The target is a zinc ribbon domain-containing protein from Aminobacterium: MKKVCQNCGMPLEDPSLLGSERNGSLSHDYCIYCYRNGAFEQPRITIDEMIEKCIPFMVAEGFDKEKARQMLSEFLPRLHRWRSH

The starting binder is an antibody Fv, numbered sequentially along each chain: VH: DVQLQESGPSLVKPSQTLSLTCSVTGDSVKDYAWSWIRKFPGNRLEYMGYVAKRRRRLYNPSLKSRISITRDTSKNQYYLDLNSVTTEDTATYYCANGDRAYWGQGTLVTVSA VL: DIVLTQSPATLSVTPGNSVSLSCRASQSVIFVVHWYQQKSHESPRLLIKYTDERLSGIPSRFRGRGRGTRFRLSINSVETEDFGMYFCQQMFWFPSTFGGGTKLEIK

Structure prediction before any mutation:
Amino acid sequence: MKKVCQNCGMPLEDPSLLGSERNGSLSHDYCIYCYRNGAFEQPRITIDEMIEKCIPFMVAEGFDKEKARQMLSEFLPRLHRWRSH
Amino acid sequence: DVQLQESGPSLVKPSQTLSLTCSVTGDSVKDYAWSWIRKFPGNRLEYMGYVAKRRRRLYNPSLKSRISITRDTSKNQYYLDLNSVTTEDTATYYCANGDRAYWGQGTLVTVSA
Amino acid sequence: DIVLTQSPATLSVTPGNSVSLSCRASQSVIFVVHWYQQKSHESPRLLIKYTDERLSGIPSRFRGRGRGTRFRLSINSVETEDFGMYFCQQMFWFPSTFGGGTKLEIK
């Protein structure tokens, strides 16, 4: 699997999209929109809320809304942020 | 009815930039995603990337440092720029709308000294 | 990258007979497989999206099915206009990838 943000699923092909750790180093697991200074920007967001937040971006990319929801419902739980510990 | 048409040079020298235009009628390039796809000799297809709403762009990592996809909404066109080409970039280049229901006719670009 | 393996590479059929084209993914792509037809000197034509949804204007003899890593495109009672290349595409994992194609030719 290609490298993606473990919170929102955004592809991390560009280093400028990487988030940051508290010490200023780049995060290799999370994008800049999700994770800065070692902390999630939305630490209390639920997985269902994250799915709904991502749908408009997928629709703009040409995916059907309900197919996008199904895809995110399968994809996001596999990411590190959302896995059962 | 949506129509897409590729235009640009059919021959490009190695190390140059390949630049193509897709002209769109029947829909606006300001909405949804607009893609470039290429077909190599031997029937291998590669999804190159797209430009979408709010200047969103997604590029195949195999091309990321060399590719740029942009658009001009006033002309209803979008563009492919591929830098530093080699003979391995010889392919038929297609533009397609975001859901790929409409494609251009394709343009063969040969990279040769 | 996700590898899509299409088989057979070439399929020879007499018009009127039915065929099934295979697309196998190296990892699960759940249901996010699209099928294209490409005839000589033409651009690809999207036939089916999301495994089994035919685009408007695509004849009902084209049917898709599958889930996970195994997908098929069936063409019932092949017609002469159906000969050409068929490609599958996955769009679940980034980057999107295509299979190597199956050539459907007259027997």

The site combines helical target residues (F57, A60, E61, K67, Q70, M71, E74, F75) with loop residues (M1, K2, P11, E13, F63, D64). The heavy chain initially sits around E61, and the light chain covers F63 through F75. All structures and effects described here come from computation, not experiment. Each mutant is compared with the reference, the best design up to that point.

Light-chain M91->L replaces a CDR-L3 methionine lying against target F63. With it introduced, predicted affinity rises. Leucine keeps the contact, and its less flexible side chain may fit the ring at a lower entropic cost. This mutant becomes the reference.

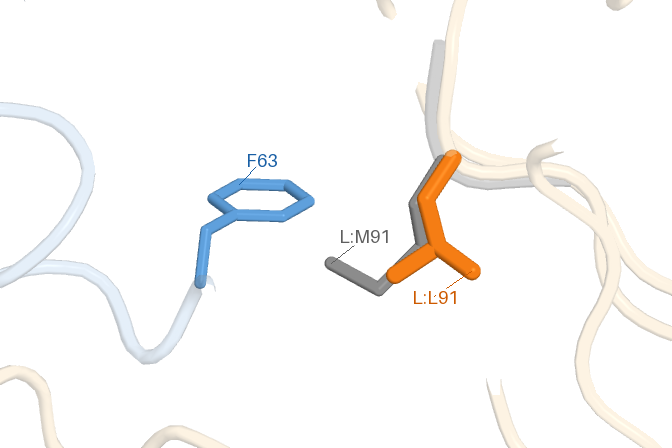
Light-chain M91->L beside target F63, with the old side chain gray, the new one orange and the target blue. In every panel, a dashed line is a polar contact in that particular model; the text follows the consensus of the predictions, so the two can differ.

Heavy-chain R56->M removes a CDR-H2 salt bridge to target E61. Calculations indicate that it is neutral toward complex formation. Methionine rests against target F57, perhaps offsetting the lost ion pair. The reference is unchanged.

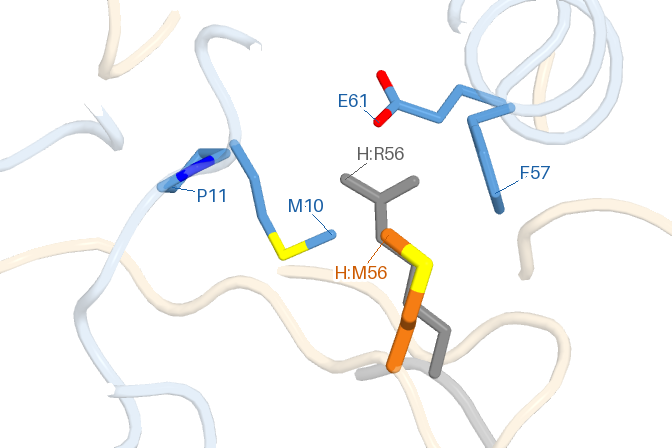
Heavy-chain R56->M with target M10, P11, F57 and E61.

Heavy-chain Y32->F, at a contact with target A60, is combined with light-chain F31->L, Y50->F and E53->D. On the target, F31 touches K67, Q70 and M71; Y50 touches F63, D64 and K67 and hydrogen-bonds to the D64 backbone; and E53 pairs with K67 near the like-charged D64. The mutant is modelled as a severely compromised binder. No reliable complex emerges, so the loss cannot be traced to one replacement.

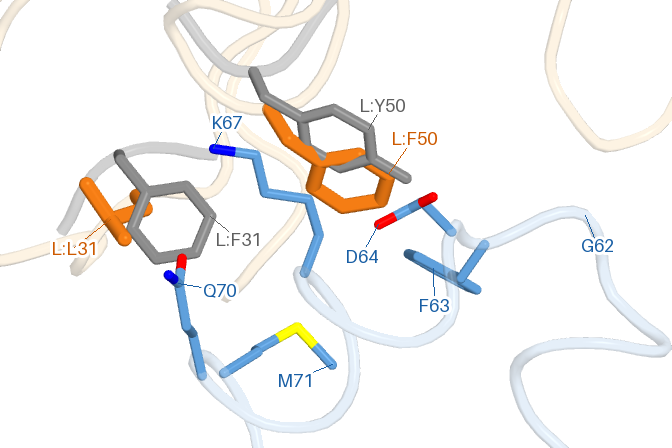
Light-chain Y50->F and F31->L with target F63, D64, K67, Q70 and M71.

Heavy-chain D99->H accompanies light-chain F94->P and S96->R. D99 touches target G62, F94 touches target P11, and S96 has no stable partner. The predicted effect on binding is positive. R96 forms a salt bridge with target E61, P94 meets target K2, and H99 grazes target V59 and G62. Heavy-chain R55, R56 and Y59 also gain contacts. The new charge pair plausibly helps, although it is not tested alone. All three replacements are carried forward.

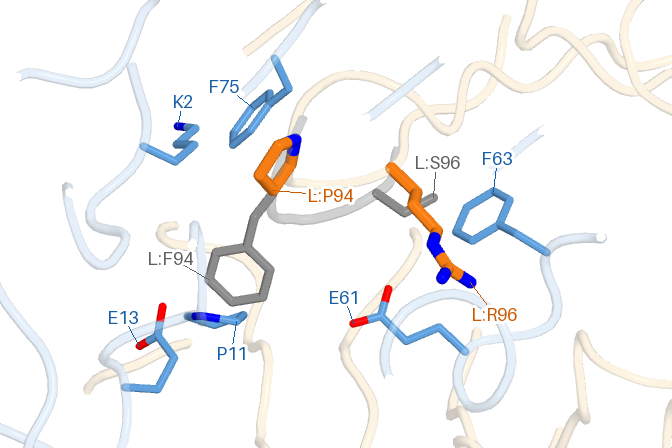
Light-chain F94->P and S96->R with target K2, P11, E13, E61, F63 and F75.

Heavy-chain R56->A and Y59->M are paired with light-chain F31->L and Y50->L. On the target, R56 contacts M10, F57 and E61, Y59 touches E13, F31 touches K67 and Q70, and Y50 lies against F63 and K67 while hydrogen-bonding to D64. Predicted affinity falls sharply, and the binder cannot be placed with confidence. Shrinking so many contacting side chains probably removes too much surface.

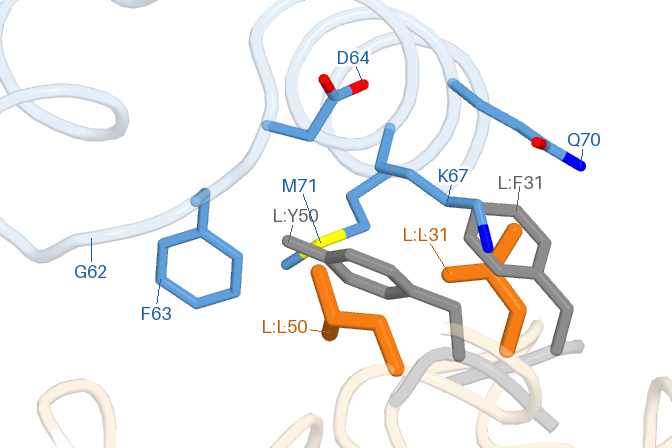
Light-chain Y50->L and F31->L with target F63, D64, K67, Q70 and M71.

Light-chain Y50->W alone alters the CDR-L2 tyrosine that hydrogen-bonds to the side chain and backbone of target D64. Calculations indicate that it disfavors complex formation. Tryptophan still touches target F63 and K67 but loses D64. The binder shifts, gaining some contacts while heavy-chain Y32 and A33 release target A60. The larger ring apparently cannot reproduce tyrosine's hydrogen-bonding geometry.

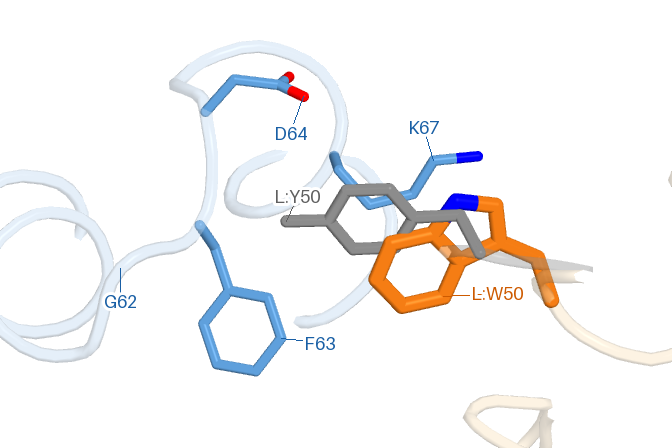
Light-chain Y50->W with target G62, F63, D64 and K67.

Light-chain L91->I exchanges the leucine against target F63 for its isomer. The mutant is modelled as a weaker binder. Isoleucine still reaches F63, but heavy-chain contacts with target S16, F57 and P11 disappear. Since both methionine and isoleucine trail leucine, shape seems to matter here as well as hydrophobicity.

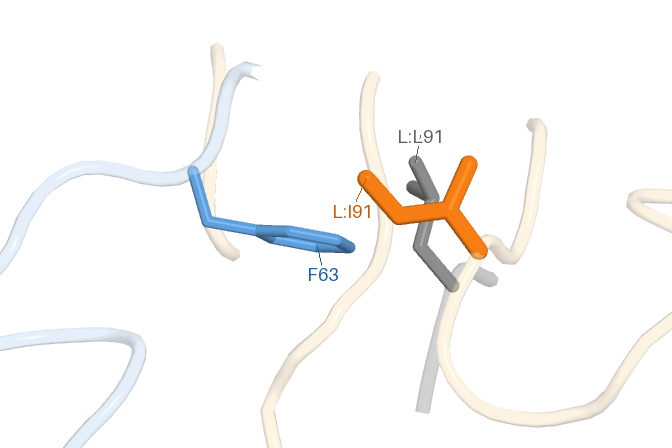
Light-chain L91->I beside target F63.

Heavy-chain A52->T and L58->R join light-chain I30->L and W93->M. A52 has no lasting contact; on the target, L58 touches P11, I30 touches M71 and E74, and W93 touches M1, F75 and R78. The computed effect on binding is positive. In a shifted pose, R58 bridges target E13 and E61, M93 lies against V4 and F75, L30 retains M71, and T52 skims A60 and E61. Heavy-chain H99 gains a hydrogen bond to the target G62 backbone, while heavy-chain A33 loses its bond to A60. Arginine between acidic residues is a plausible contributor, but the gain belongs to the whole set, which becomes the reference.

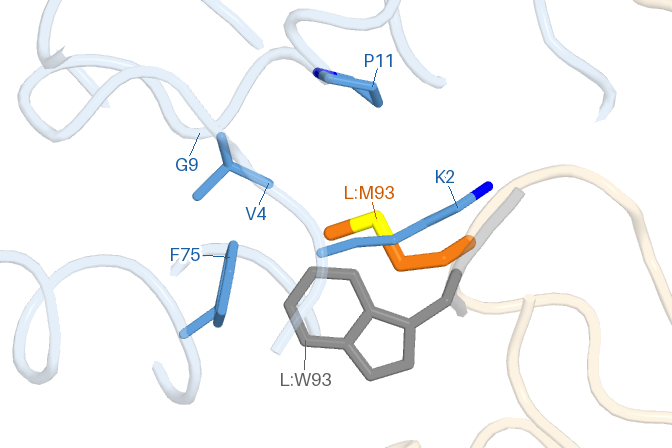
Light-chain W93->M with target K2, V4, G9, P11 and F75, the old binder superposed on the new pose.

Heavy-chain K53->Y, R54->E and H99->S are combined with light-chain F31->Y. On the target, K53 touches A60, R54 touches F57 and A60, H99 engages G62 and F63, and F31 covers Q70, M71 and E74. Predicted affinity drops steeply. Y53 keeps A60 and Y31 adds hydrogen bonds to the target backbone, but E54 and S99 make only marginal contact. Those losses, and an added negative charge near an acidic patch, may outweigh the new bonds.

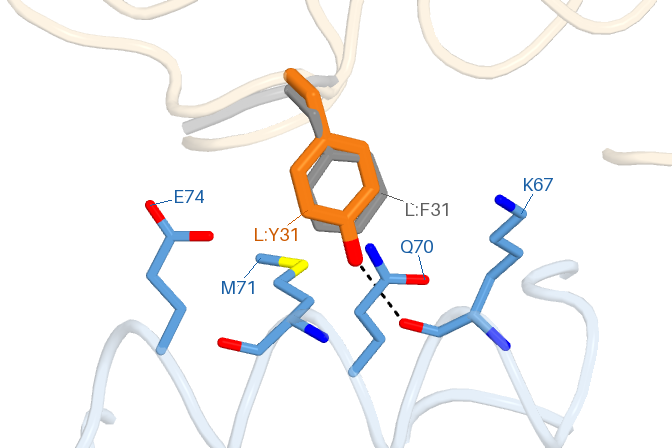
Light-chain F31->Y with target K67, Q70, M71 and E74.

Light-chain Y50->R replaces the ring that contacts target F63 and K67 and hydrogen-bonds to D64. Calculations indicate that it strongly disfavors complex formation, and they yield no dependable pose. Arginine could in principle pair with D64, but it removes the aromatic surface and brings a positive charge close to K67.

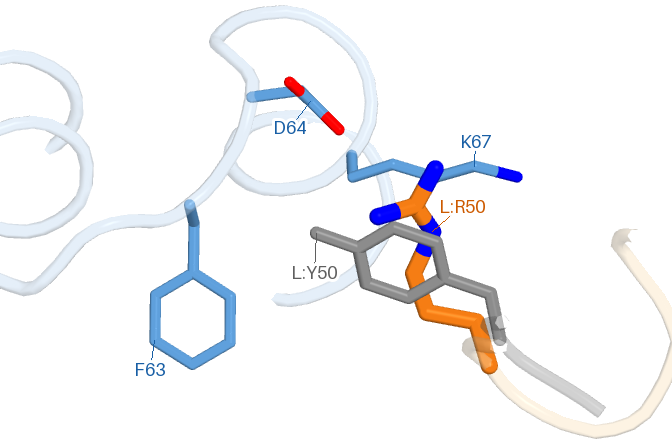
Light-chain Y50->R with target F63, D64 and K67, the mutant superposed on the reference pose.

Heavy-chain Y50->W comes with light-chain F31->W, Y50->F and P94->I. The heavy-chain and light-chain tyrosines hydrogen-bond to target E61 and D64, respectively; F31 covers target Q70, M71 and E74, and the P94 backbone bonds to target K2. The mutant is modelled as a much poorer binder. The new rings all contact the target, and W31 bonds to E74. However, the original hydrogen bonds vanish, as does the salt bridge from light-chain K49 to D64, suggesting that added bulk does not make up for these polar contacts.

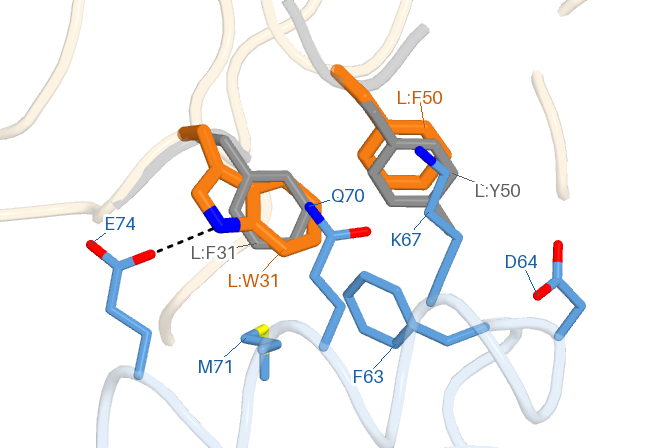
Light-chain F31->W and Y50->F with target F63, D64, K67, Q70, M71 and E74.

Heavy-chain R54->M accompanies light-chain L91->M, F92->M and R96->H. On the target, R54 touches F57 and A60, L91 touches F63, F92 touches F75, and R96 holds E61 by a salt bridge and a backbone hydrogen bond. The predicted effect on binding is negative. The methionines preserve their predecessors' contacts, but H96 lets go of E61. That loss and the return to M91 are both likely contributors.

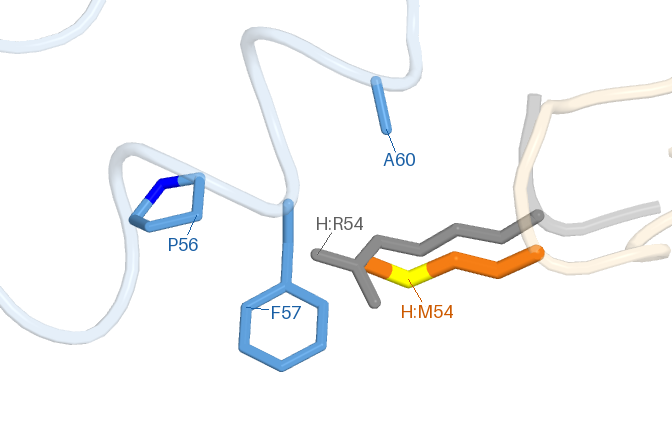
Heavy-chain R54->M with target P56, F57 and A60.

Heavy-chain Y50->F and R54->K are tested with light-chain F31->Q. Y50 hydrogen-bonds to target E61, R54 touches target F57 and A60, and F31 lies along the target helix around M71. Predicted affinity falls. F50 touches E61 but lacks the bonding hydroxyl, and neither K54 nor Q31 holds a stable contact. Any of these losses could contribute.

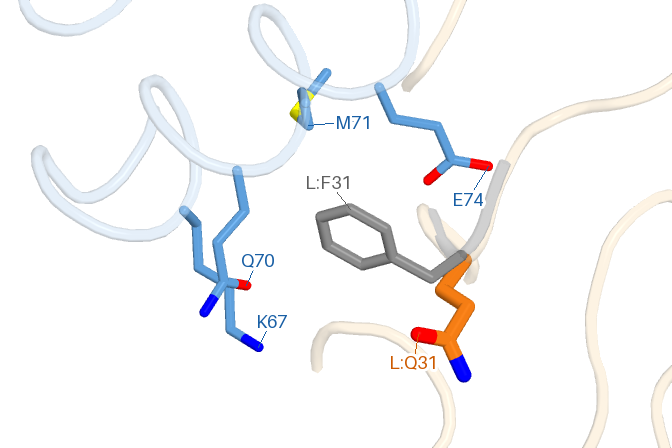
Light-chain F31->Q with target K67, Q70, M71 and E74.

Heavy-chain A33->L and R54->L join light-chain L30->K and R96->M. On the target, A33 skims A60 through G62, R54 touches F57 and A60, L30 touches M71, and R96 pairs with E61. Calculations indicate that the set strongly disfavors complex formation. Without a trustworthy pose, crowding at position 33 and loss of the R96 charge remain only possible causes.

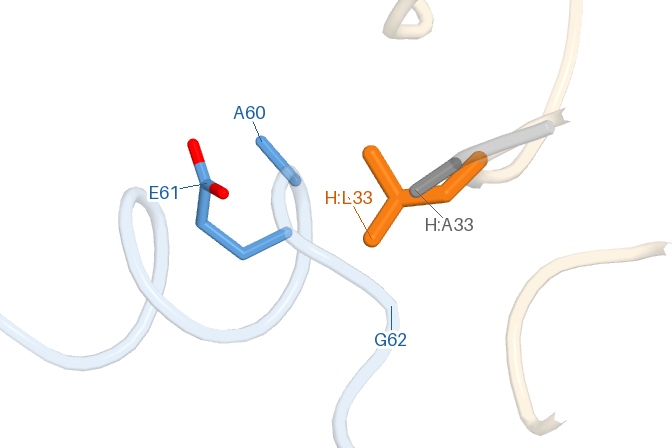
Heavy-chain A33->L with target A60, E61 and G62, the mutant superposed on the reference pose.

Light-chain L30->R, L91->E and P95->S alter residues that touch target M71, F63 and, marginally, K2, respectively. The mutant is modelled as a far weaker binder, with no credible docked arrangement. Placing charges against hydrophobic M71 and F63 probably carries a desolvation cost.

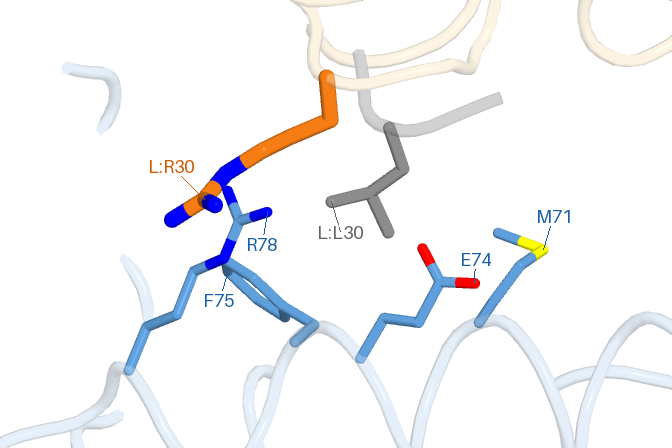
Light-chain L30->R with target M71, E74, F75 and R78, the mutant superposed on the reference pose.

Heavy-chain R54->W changes the CDR-H2 arginine resting on target F57 and A60. The computed effect on binding is neutral. Tryptophan keeps both contacts and adds target P56, while heavy-chain H99 and light-chain P94 lose contacts. Position 54 appears to supply surface more than charge. The reference keeps arginine.

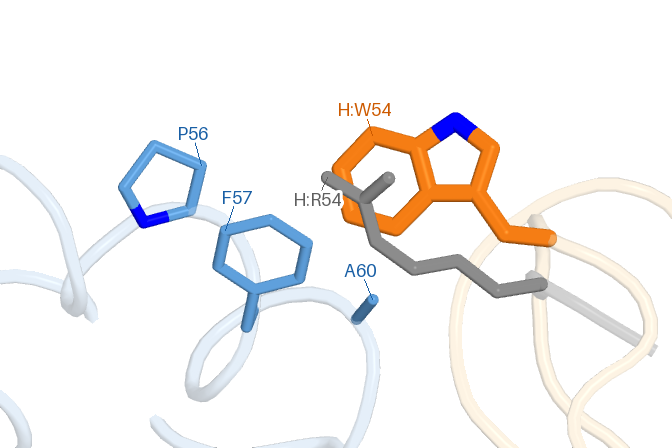
Heavy-chain R54->W with target P56, F57 and A60.

Light-chain V32->Y, L91->Q and P95->R replace residues that meet target M71, F63 and, faintly, K2, respectively. Predicted affinity falls sharply, and the pose is unresolved. Crowding at M71, polarity against F63 and repulsion from K2 are all possible, but cannot be separated.

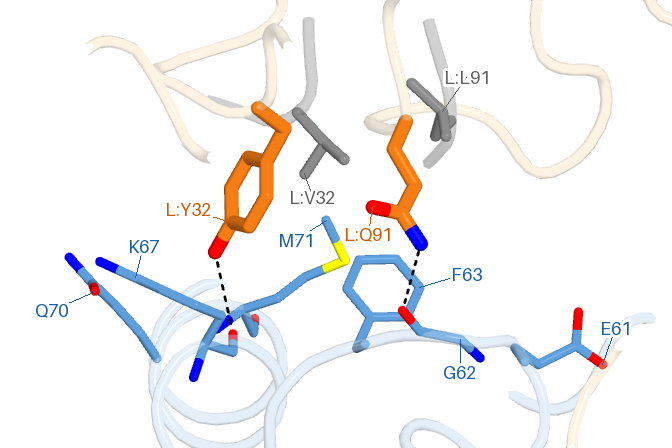
Light-chain V32->Y and L91->Q with target E61, G62, F63, K67, Q70 and M71.

Heavy-chain H99->D is combined with light-chain K49->N and P94->W. On the target, H99 engages G62 and F63, K49 forms a salt bridge with D64, and the P94 backbone bonds to K2. Calculations indicate that the set strongly disfavors complex formation. D99 and N49 find no stable partner, W94 only brushes K2, and light-chain Y50 loses its bond to D64. Weakened contacts along the target's G62 to D64 loop probably account for part of the decline.

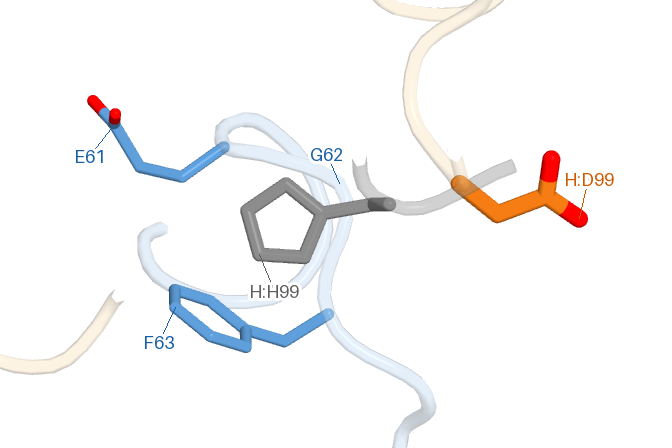
Heavy-chain H99->D with target E61, G62 and F63.

The best design carries heavy-chain A52->T, L58->R and D99->H and light-chain I30->L, M91->L, W93->M, F94->P and S96->R. It is predicted to bind far better than the starting Fv, and its modelled interface is moderately confident.

Its sequence is: VH: DVQLQESGPSLVKPSQTLSLTCSVTGDSVKDYAWSWIRKFPGNRLEYMGYVTKRRRRRYNPSLKSRISITRDTSKNQYYLDLNSVTTEDTATYYCANGHRAYWGQGTLVTVSA VL: DIVLTQSPATLSVTPGNSVSLSCRASQSVLFVVHWYQQKSHESPRLLIKYTDERLSGIPSRFRGRGRGTRFRLSINSVETEDFGMYFCQQLFMPPRTFGGGTKLEIK

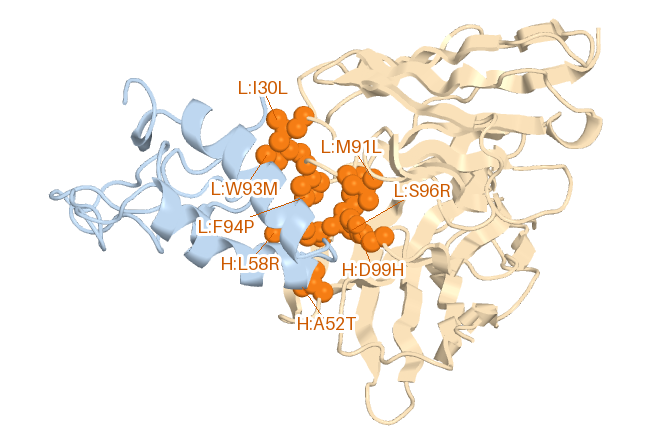
The whole final complex, with the target pale blue, the binder pale orange and side chains that differ from the start as orange spheres.

The predictions favor a binder that pairs the target's charges and covers its hydrophobic surface with well-fitted side chains. Single replacements give the clearest evidence: leucine at light-chain 91 against target F63, and tyrosine at light-chain 50 to contact target F63 and K67 while hydrogen-bonding to D64. Heavy-chain 54 tolerates tryptophan, and heavy-chain 56 tolerated methionine in an earlier reference.

Grouped replacements and the modelled contacts support arginines at heavy-chain 58 and light-chain 96 and tyrosine at heavy-chain 50 around target E61, with R58 also reaching E13. They also support histidine at heavy-chain 99 by target G62, proline at light-chain 94 by target K2, and nonpolar light-chain residues 30 to 32, 92 and 93 over target M71 and F75. Light-chain K49, E53 and R67 complement target D64, K67 and E74, respectively. The predictions argue against isoleucine at light-chain 91 and tryptophan or arginine at light-chain 50. More tentatively, they discourage charged or polar side chains at light-chain 30 and 91, and any loss of the polar contacts to target E61 and D64 in the best design.